Side-chain changes in a nanobody against a DUF448 protein

The target is a DUF448 domain-containing protein from Actinomycetota, or possibly one domain of it.

Target sequence: MKERKAPVRTCVGCGTARDKRELVRVVRTPEGHVELDGSGKANGRGAYVCPSTDCFDAAAKRRRFTSALRVNLLEDDLERLRRDLEHLLEDRMATQGR

Starting nanobody sequence: EVQLVESGGGLVQPGGSLRLSCAASGYLLMRQTMSWVRQAPGKGLEWIGRINSHGSTDYNPSLQSLVTISRDNSKNTLYLQMNSLRAEDTATYYCARDNGLRDYFDYWGQGTTVTVSS

Predicted structure:
Amino acid sequence: MKERKAPVRTCVGCGTARDKRELVRVVRTPEGHVELDGSGKANGRGAYVCPSTDCFDAAAKRRRFTSALRVNLLEDDLERLRRDLEHLLEDRMATQGR
Amino acid sequence: EVQLVESGGGLVQPGGSLRLSCAASGYLLMRQTMSWVRQAPGKGLEWIGRINSHGSTDYNPSLQSLVTISRDNSKNTLYLQMNSLRAEDTATYYCARDNGLRDYFDYWGQGTTVTVSS
Repeated sequence: MKERKAPVRTCVGCGTARDKRELVRVVRTPEGHVELDGSGKANGRGAYVCPSTDCFDAAAKRRRFTSALRVNLLEDDLERLRRDLEHLLEDRMATQGR
Repeated sequence: EVQLVESGGGLVQPGGSLRLSCAASGYLLMRQTMSWVRQAPGKGLEWIGRINSHGSTDYNPSLQSLVTISRDNSKNTLYLQMNSLRAEDTATYYCARDNGLRDYFDYWGQGTTVTVSS
């Protein structure tokens, strides 16, 4: 019997499994750059977090991005990514109710 | 722009209870960890507790029996319930947004003042 399953990913911050469309993807591109992947389609190794800053912060402090993306992330990289996440979450608020 | 506005402060008698509110705009409270902090006159800041994006709470052990933090996502409002108030609970109370990466608060309200006096 064949059943279509929703693509599920685990948040590297809190460990909760969710539909990947409910998560934010952080990607290491083939060029070695680490960035948020708003489309979910960027090439490269990815890690997923809940759309919240506390899950991002937990993952960063526990070095979960480092292990999941197999990359040495600097403090400046983490601060940039966190700021980018804040902008993404603000955009989602603006499109949800206004 | 991110704004936090506390309310509900005032004069209360010892042994009384009070519920403070913090209305947020410019972001959704459920997306971030939020804290309550207070400052008594002439004293430093004292952390009361926090509520994370999943609704879990964590309290200053010296205060945990006296306070309860909750959130109403539909109103984007954070609450602090305080019970069995004493004169030493006289303070300005602030809600603040946590930055867990850098262990500091990046946004603060203007505060609401609670005075516990006969």

The site is largely helical. One part runs from target Cys50 to Lys61, with Cys14 and Arg18 nearby, and another spans the highly charged stretch from Glu75 to Met93. The nanobody meets it with three loops, CDR1, CDR2 and CDR3. Numbering is sequential along each chain and follows no antibody scheme.

All structures and binding effects here are computed; none are measured. Each candidate is built on and compared with the best design so far, called the template.

Is the Q32Y candidate predicted to bind more tightly than the starting design? Yes, far more tightly. In CDR1, Gln32 rests against target Thr53. Tyrosine keeps that contact and also reaches target Glu86, while binder Ser53 gains a hydrogen bond to target Ser52. The large ring probably helps by bridging the two parts of the site. This candidate becomes the template.

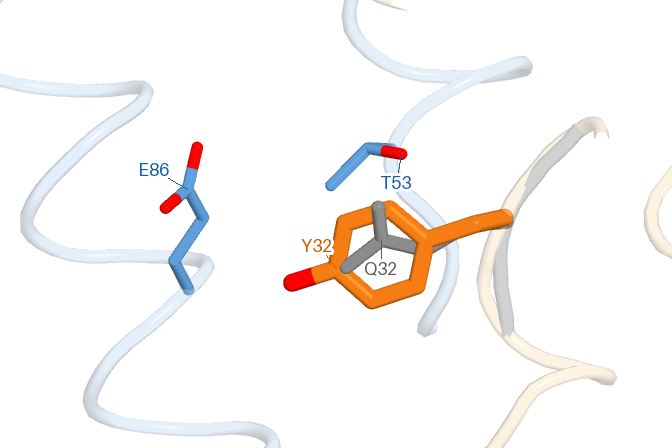
Q32Y beside target Thr53 and Glu86, with the old side chain in gray, the new one in orange and target residues in blue. Each close-up shows one of several predicted models, with close polar atoms joined by dashes; the text follows the consensus of the predictions, so the two can differ.

Do L28F and L101I together weaken or strengthen the predicted grip? They weaken it greatly. In CDR1, Phe28 keeps leucine's contact with target Met93 and adds target Arg98. In CDR3, Ile101 trades target Glu79 for Phe56 and Ala60 and loses its backbone hydrogen bond to Asp57. Binder Gly100 also loses its bond to target Lys61, although binder Asp98 gains one to target Arg82. Isoleucine branches close to the backbone and may distort the loop, but neither change is tested alone. Both are dropped.

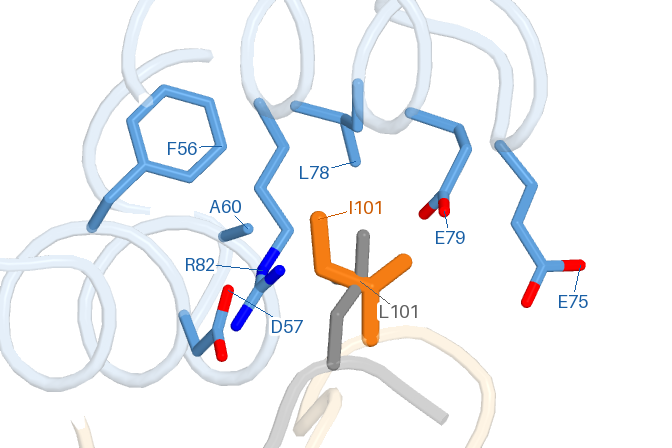
L101I among target Phe56, Asp57, Ala60, Leu78, Glu79 and Arg82.

Where does the N99I candidate land relative to the template? Far below it in predicted binding. Both side chains at this CDR3 position lie against target Arg82, and the only contact lost is between binder Arg31 and target Leu89. A branched, wholly nonpolar residue may suit these charged surroundings poorly, though the contacts do not explain so large a fall.

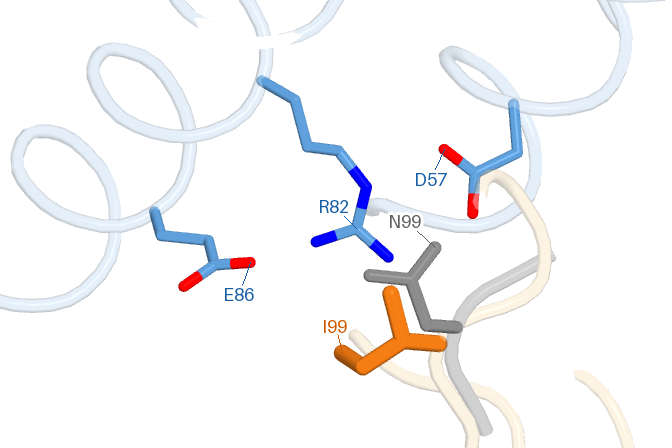
N99I with target Asp57, Arg82 and Glu86.

Could D58E give the binder a tighter hold? No, the modelled hold stays similar. Neither aspartate nor the longer glutamate makes a lasting contact with the target from this CDR2 position, and the charge is unchanged. The template keeps Asp58.

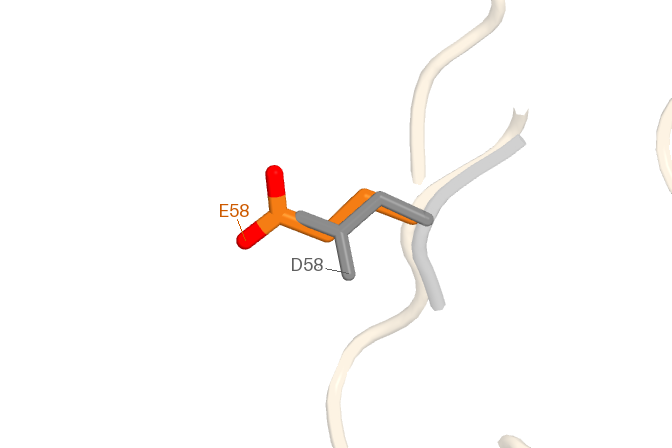
D58E, with no target residue near enough to be drawn.

Up, down or flat: predicted binding after T33E? Sharply down. Thr33 in CDR1 forms a hydrogen bond with target Asp54, whereas glutamate only grazes Thr53 and Asp54. Binder Arg31 also leaves target Leu89, and binder Arg97 loses its salt bridge to target Glu86. In this template, replacing a hydrogen-bond donor with an acid beside another acid plausibly unsettles the fit.

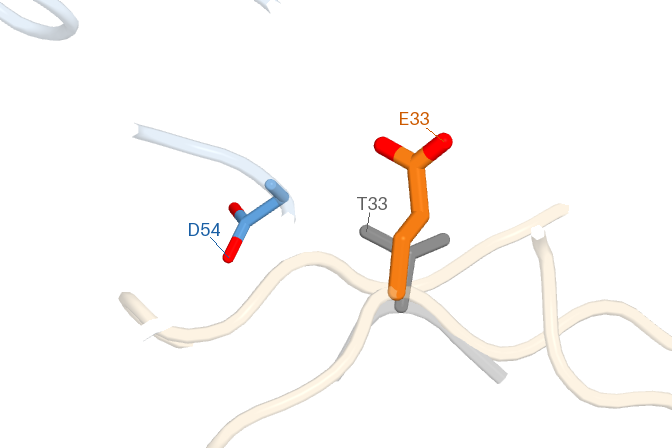
T33E next to target Asp54.

Is the H54V candidate expected to bind more tightly than the template? No, much less tightly. His54 in CDR2 sits against target Cys55, and with valine the binder cannot be placed reliably. The short, branched side chain may fail to cover the surface that the flat ring reaches.

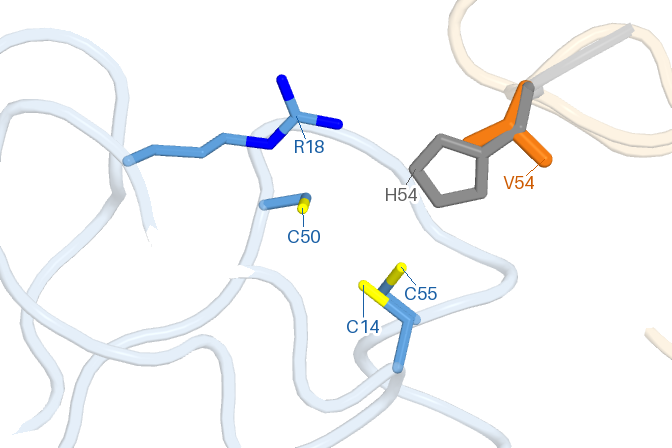
H54V laid onto the earlier design's pose, near target Cys14, Arg18, Cys50 and Cys55.

Does Y32N weaken or strengthen the computed grip? It weakens it. Asparagine makes a hydrogen bond to target Thr53 but gives up the ring's packing against Thr53 and Glu86. Binder Thr33 and His54 gain contacts, yet binder Gly100 loses its bond to target Lys61, and binder Arg97 comes close to the similarly charged target Arg82. Like glutamine, asparagine seems to lack the bulk to bridge the site, and Tyr32 stays.

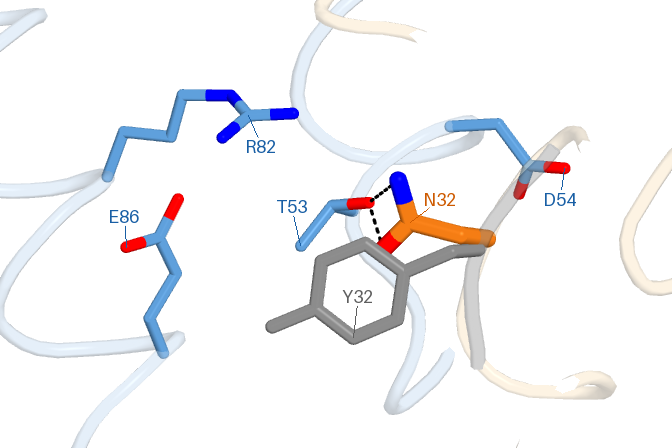
Y32N with target Thr53, Asp54, Arg82 and Glu86.

Where does a candidate with G26Y and D106W land? Far below the template in predicted binding. Gly26 in CDR1 only brushes target Glu90 and Met93, while Asp106 in CDR3 sits near the negative charge of target Glu86. Removing that repulsion looks reasonable, but the pair yields no dependable model of the complex. Either large ring could be hard to accommodate.

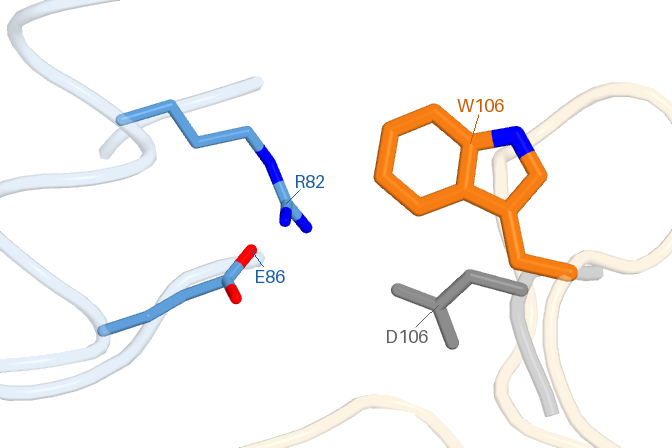
D106W laid onto the earlier design's pose, beside target Arg82 and Glu86.

Could G100Y with L101Y tighten the hold? No, the predicted hold is far looser. In the template, both CDR3 residues bond through their backbones to target Asp57, Gly100 also bonds to target Lys61, and Leu101 nestles among target Leu78, Glu79 and Arg82. Adjacent tyrosines may overcrowd this turn, although the candidate's placement is too uncertain to show how.

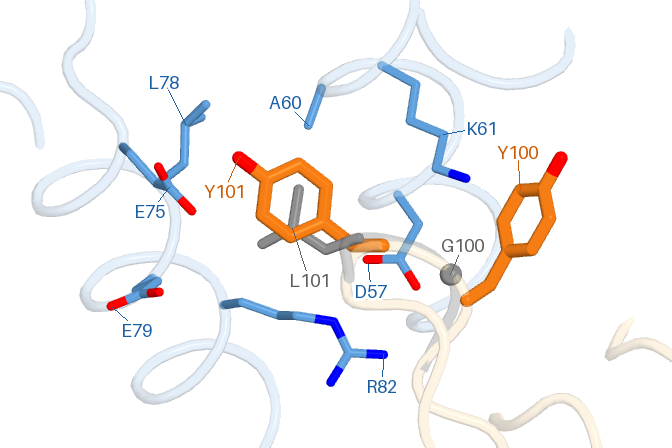
G100Y and L101Y with target Asp57, Lys61, Leu78, Glu79 and Arg82.

Up, down or flat: computed binding after N99G and G100R? Far down. The changes remove the side chain that meets target Arg82 and put a long, positive one where glycine approaches target Asp57 and Lys61. No trustworthy arrangement emerges. Moving the flexible glycine along CDR3 may alter the turn, but the two effects cannot be separated.

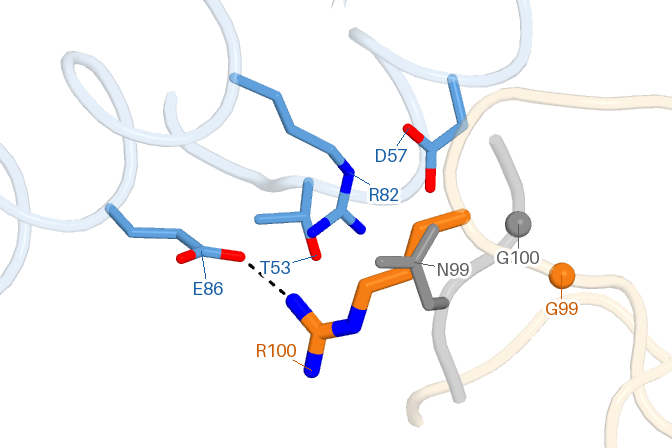
N99G and G100R with target Thr53, Asp57, Arg82 and Glu86.

Is the R31L candidate predicted to bind more tightly than the template? No, less tightly. Leucine preserves this CDR1 position's backbone bonds to target Thr53 and its contact with Leu89, but loses arginine's hydrogen bond and packing at Pro51. Although binder His54 gains target Cys14, binder Tyr32 and Arg97 lose target Glu86, and binder Asn99 loses target Arg82. The cost could come from either the local or the wider losses.

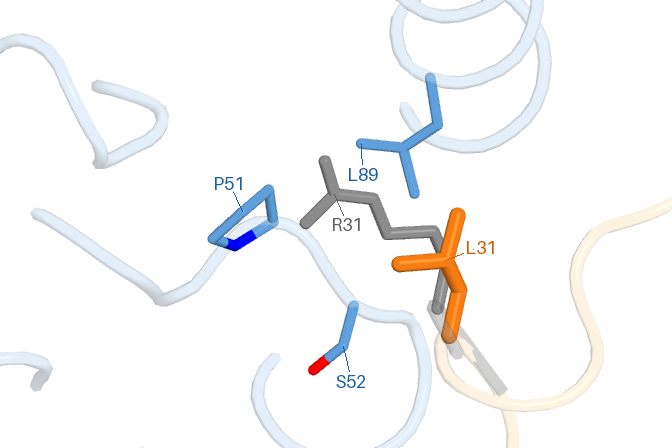
R31L near target Pro51, Ser52 and Leu89.

Does R102Y weaken or strengthen the modelled grip? Neither, it is essentially unchanged. Arg102 in CDR3 forms salt bridges with target Glu75 and Glu79, and tyrosine lies against both without the charge. Binder Leu101 slips from target Leu78 and Glu79, while binder His54 picks up target Cys14. The salt bridges appear replaceable, perhaps because water competes for them. The template retains Arg102.

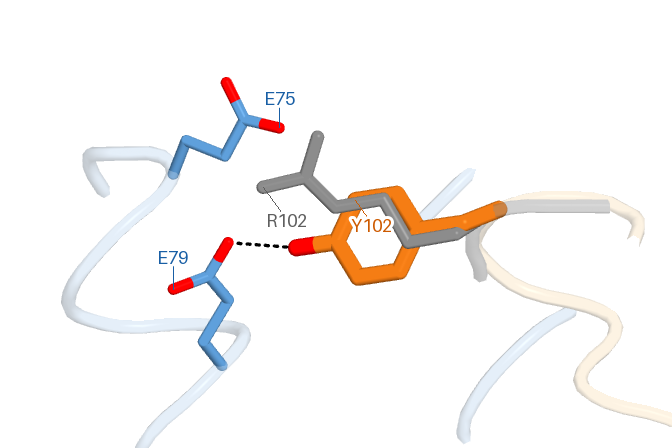
R102Y beside target Glu75 and Glu79.

Where does the S53R candidate land? Its predicted binding falls far below the template's. Ser53 in CDR2 makes hydrogen bonds to target Ser52 and Asp54, with its backbone also bonding to Asp54. Arginine might seem a good partner for that acid, but it leaves the binder without a convincing position. The space probably suits a small hydroxyl better than a long side chain.

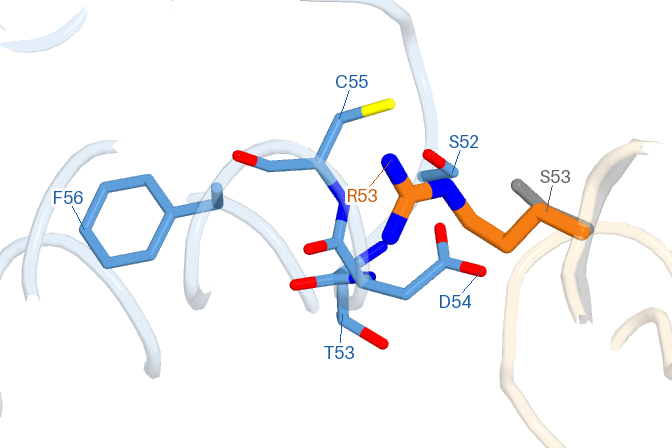
S53R laid onto the earlier design's pose, with target Ser52 through Phe56.

Could R31Y give a tighter hold? No, the expected hold stays similar, and binder Arg31 remains. Like leucine, tyrosine keeps the backbone bonds to target Thr53 and the contact with Leu89 while losing Pro51. Unlike leucine, it leaves the rest of the interface intact. This suggests that the Pro51 contacts are dispensable and that R31L suffers from its wider disturbance.

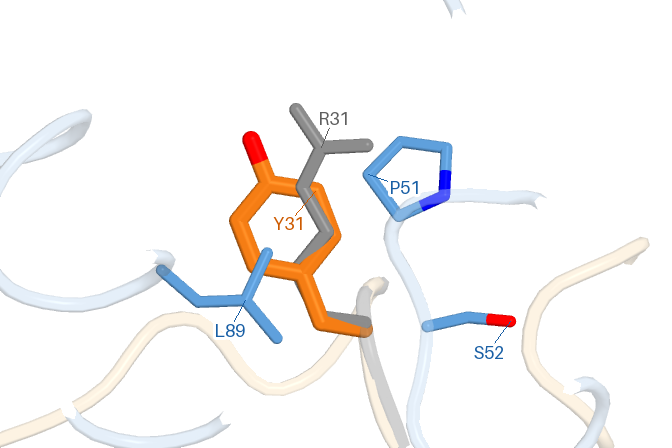
R31Y near target Pro51, Ser52 and Leu89.

Up, down or flat: predicted binding after G100Y alone? Steeply down. Tyrosine retains the backbone bonds to target Asp57 and Lys61 and adds packing against Asp57 and Ala58. However, its CDR3 neighbours Asn99 and Leu101 lose target Arg82 and Leu78 respectively, and binder Arg31 loses a backbone bond to target Thr53. Making room for the ring seems to cost more than its contacts return.

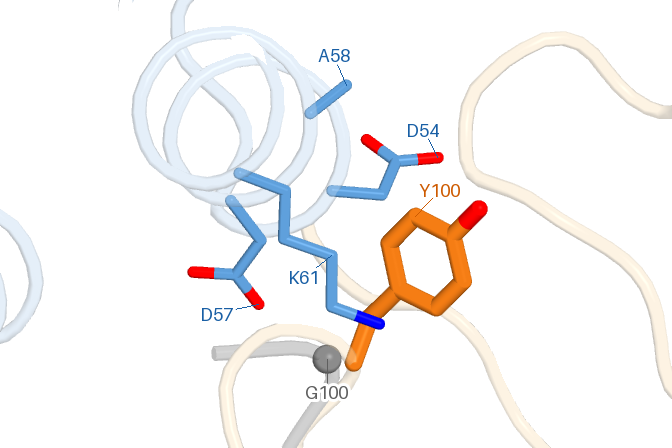
G100Y with target Asp54, Asp57, Ala58 and Lys61.

Is the D98W candidate computed to bind more tightly than the template? Yes, more tightly. Both residues at this CDR3 position only skim target Arg82, so direct contact does not explain the gain. Elsewhere, binder Thr33 adds a backbone bond to target Asp54, and binder Ser53 settles against the same residue. Tryptophan may act indirectly by shaping the loops. This candidate becomes the template.

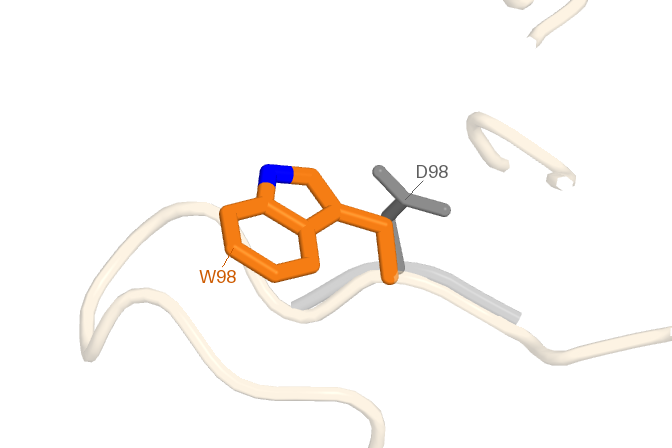
D98W, with no target residue close enough to be drawn.

Do T33E and N99Y together weaken or strengthen the predicted grip? They strengthen it, and both are carried forward. Binder Tyr99 keeps the contact with target Arg82 and adds packing and a hydrogen bond to Glu79, using a reach and polarity that isoleucine lacks. Binder Glu33 exchanges threonine's bonds to target Asp54 for a close approach of like charges, and binder Ser53 loses its packing there. Tyr99 may outweigh that cost, but it is never tested alone, and the template has gained Trp98 since the earlier T33E candidate.

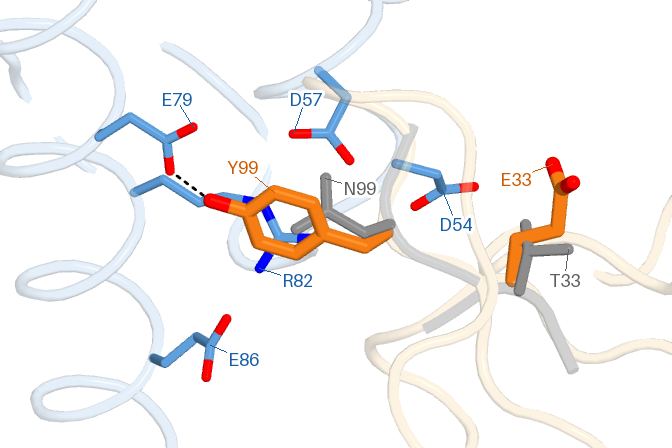
T33E and N99Y with target Asp54, Asp57, Glu79, Arg82 and Glu86.

Where does the L101H candidate land relative to the template? Far below it in modelled binding. Histidine keeps the backbone bond to target Asp57, lies against Asp57 and Leu78, and adds a hydrogen bond to Glu75. It loses leucine's packing against target Glu79 and Arg82. The polar ring probably fits less well than leucine against the hydrocarbon portions of those side chains.

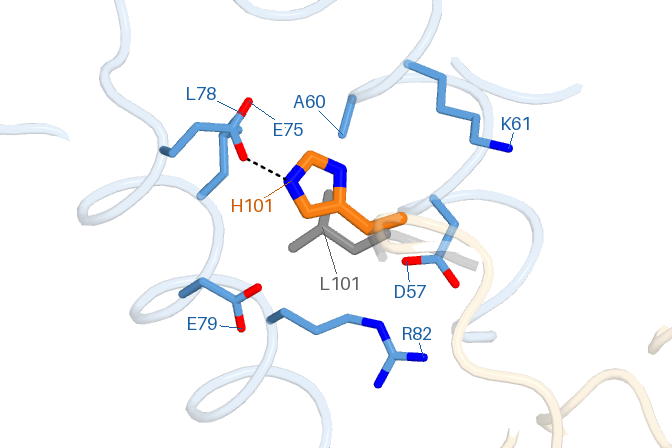
L101H among target Asp57, Glu75, Leu78, Glu79 and Arg82.

The best design overall carries Q32Y, T33E, D98W and N99Y. It is predicted to bind far better than the starting design, and its interface is modelled with confidence.

Final sequence: EVQLVESGGGLVQPGGSLRLSCAASGYLLMRYEMSWVRQAPGKGLEWIGRINSHGSTDYNPSLQSLVTISRDNSKNTLYLQMNSLRAEDTATYYCARWYGLRDYFDYWGQGTTVTVSS

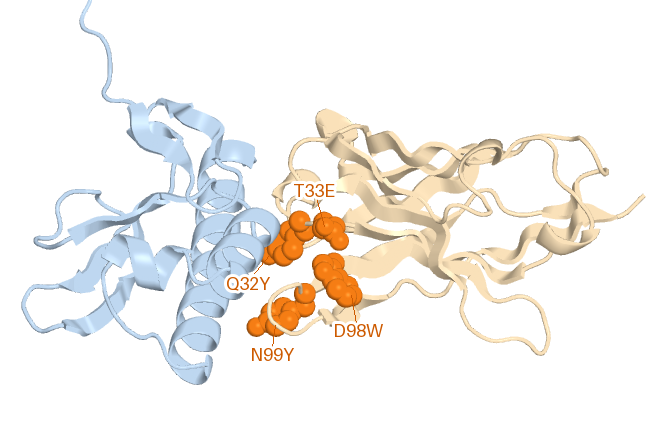
The whole final complex, with the target in pale blue, the binder in pale orange and side chains that differ from the start as orange spheres.

Against this target, the predictions favor a binder that combines backbone hydrogen bonds along target Thr53 to Lys61 with packing on the helix around target Arg82. In CDR1, they favor tyrosine at 32 over smaller amides, and arginine or tyrosine at 31 over leucine. In CDR2, they favor a small hydrogen-bonding serine at 53 and the histidine ring at 54. In CDR3, they favor tryptophan at 98, glycine at 100 and leucine at 101. Binder Tyr99 and Glu33 are supported only as a pair, alongside Trp98.

Binder Arg97 and Asp103 form salt bridges with target Glu86 and Lys61, though their importance is untested, while binder positions 58 and 102 tolerate the changes tried. The predictions argue against bulk at binder positions 53 and 100, valine at 54, isoleucine at 99, histidine at 101 and glutamate introduced alone at 33. They also suggest caution with any new contact that comes at the expense of the surrounding fit.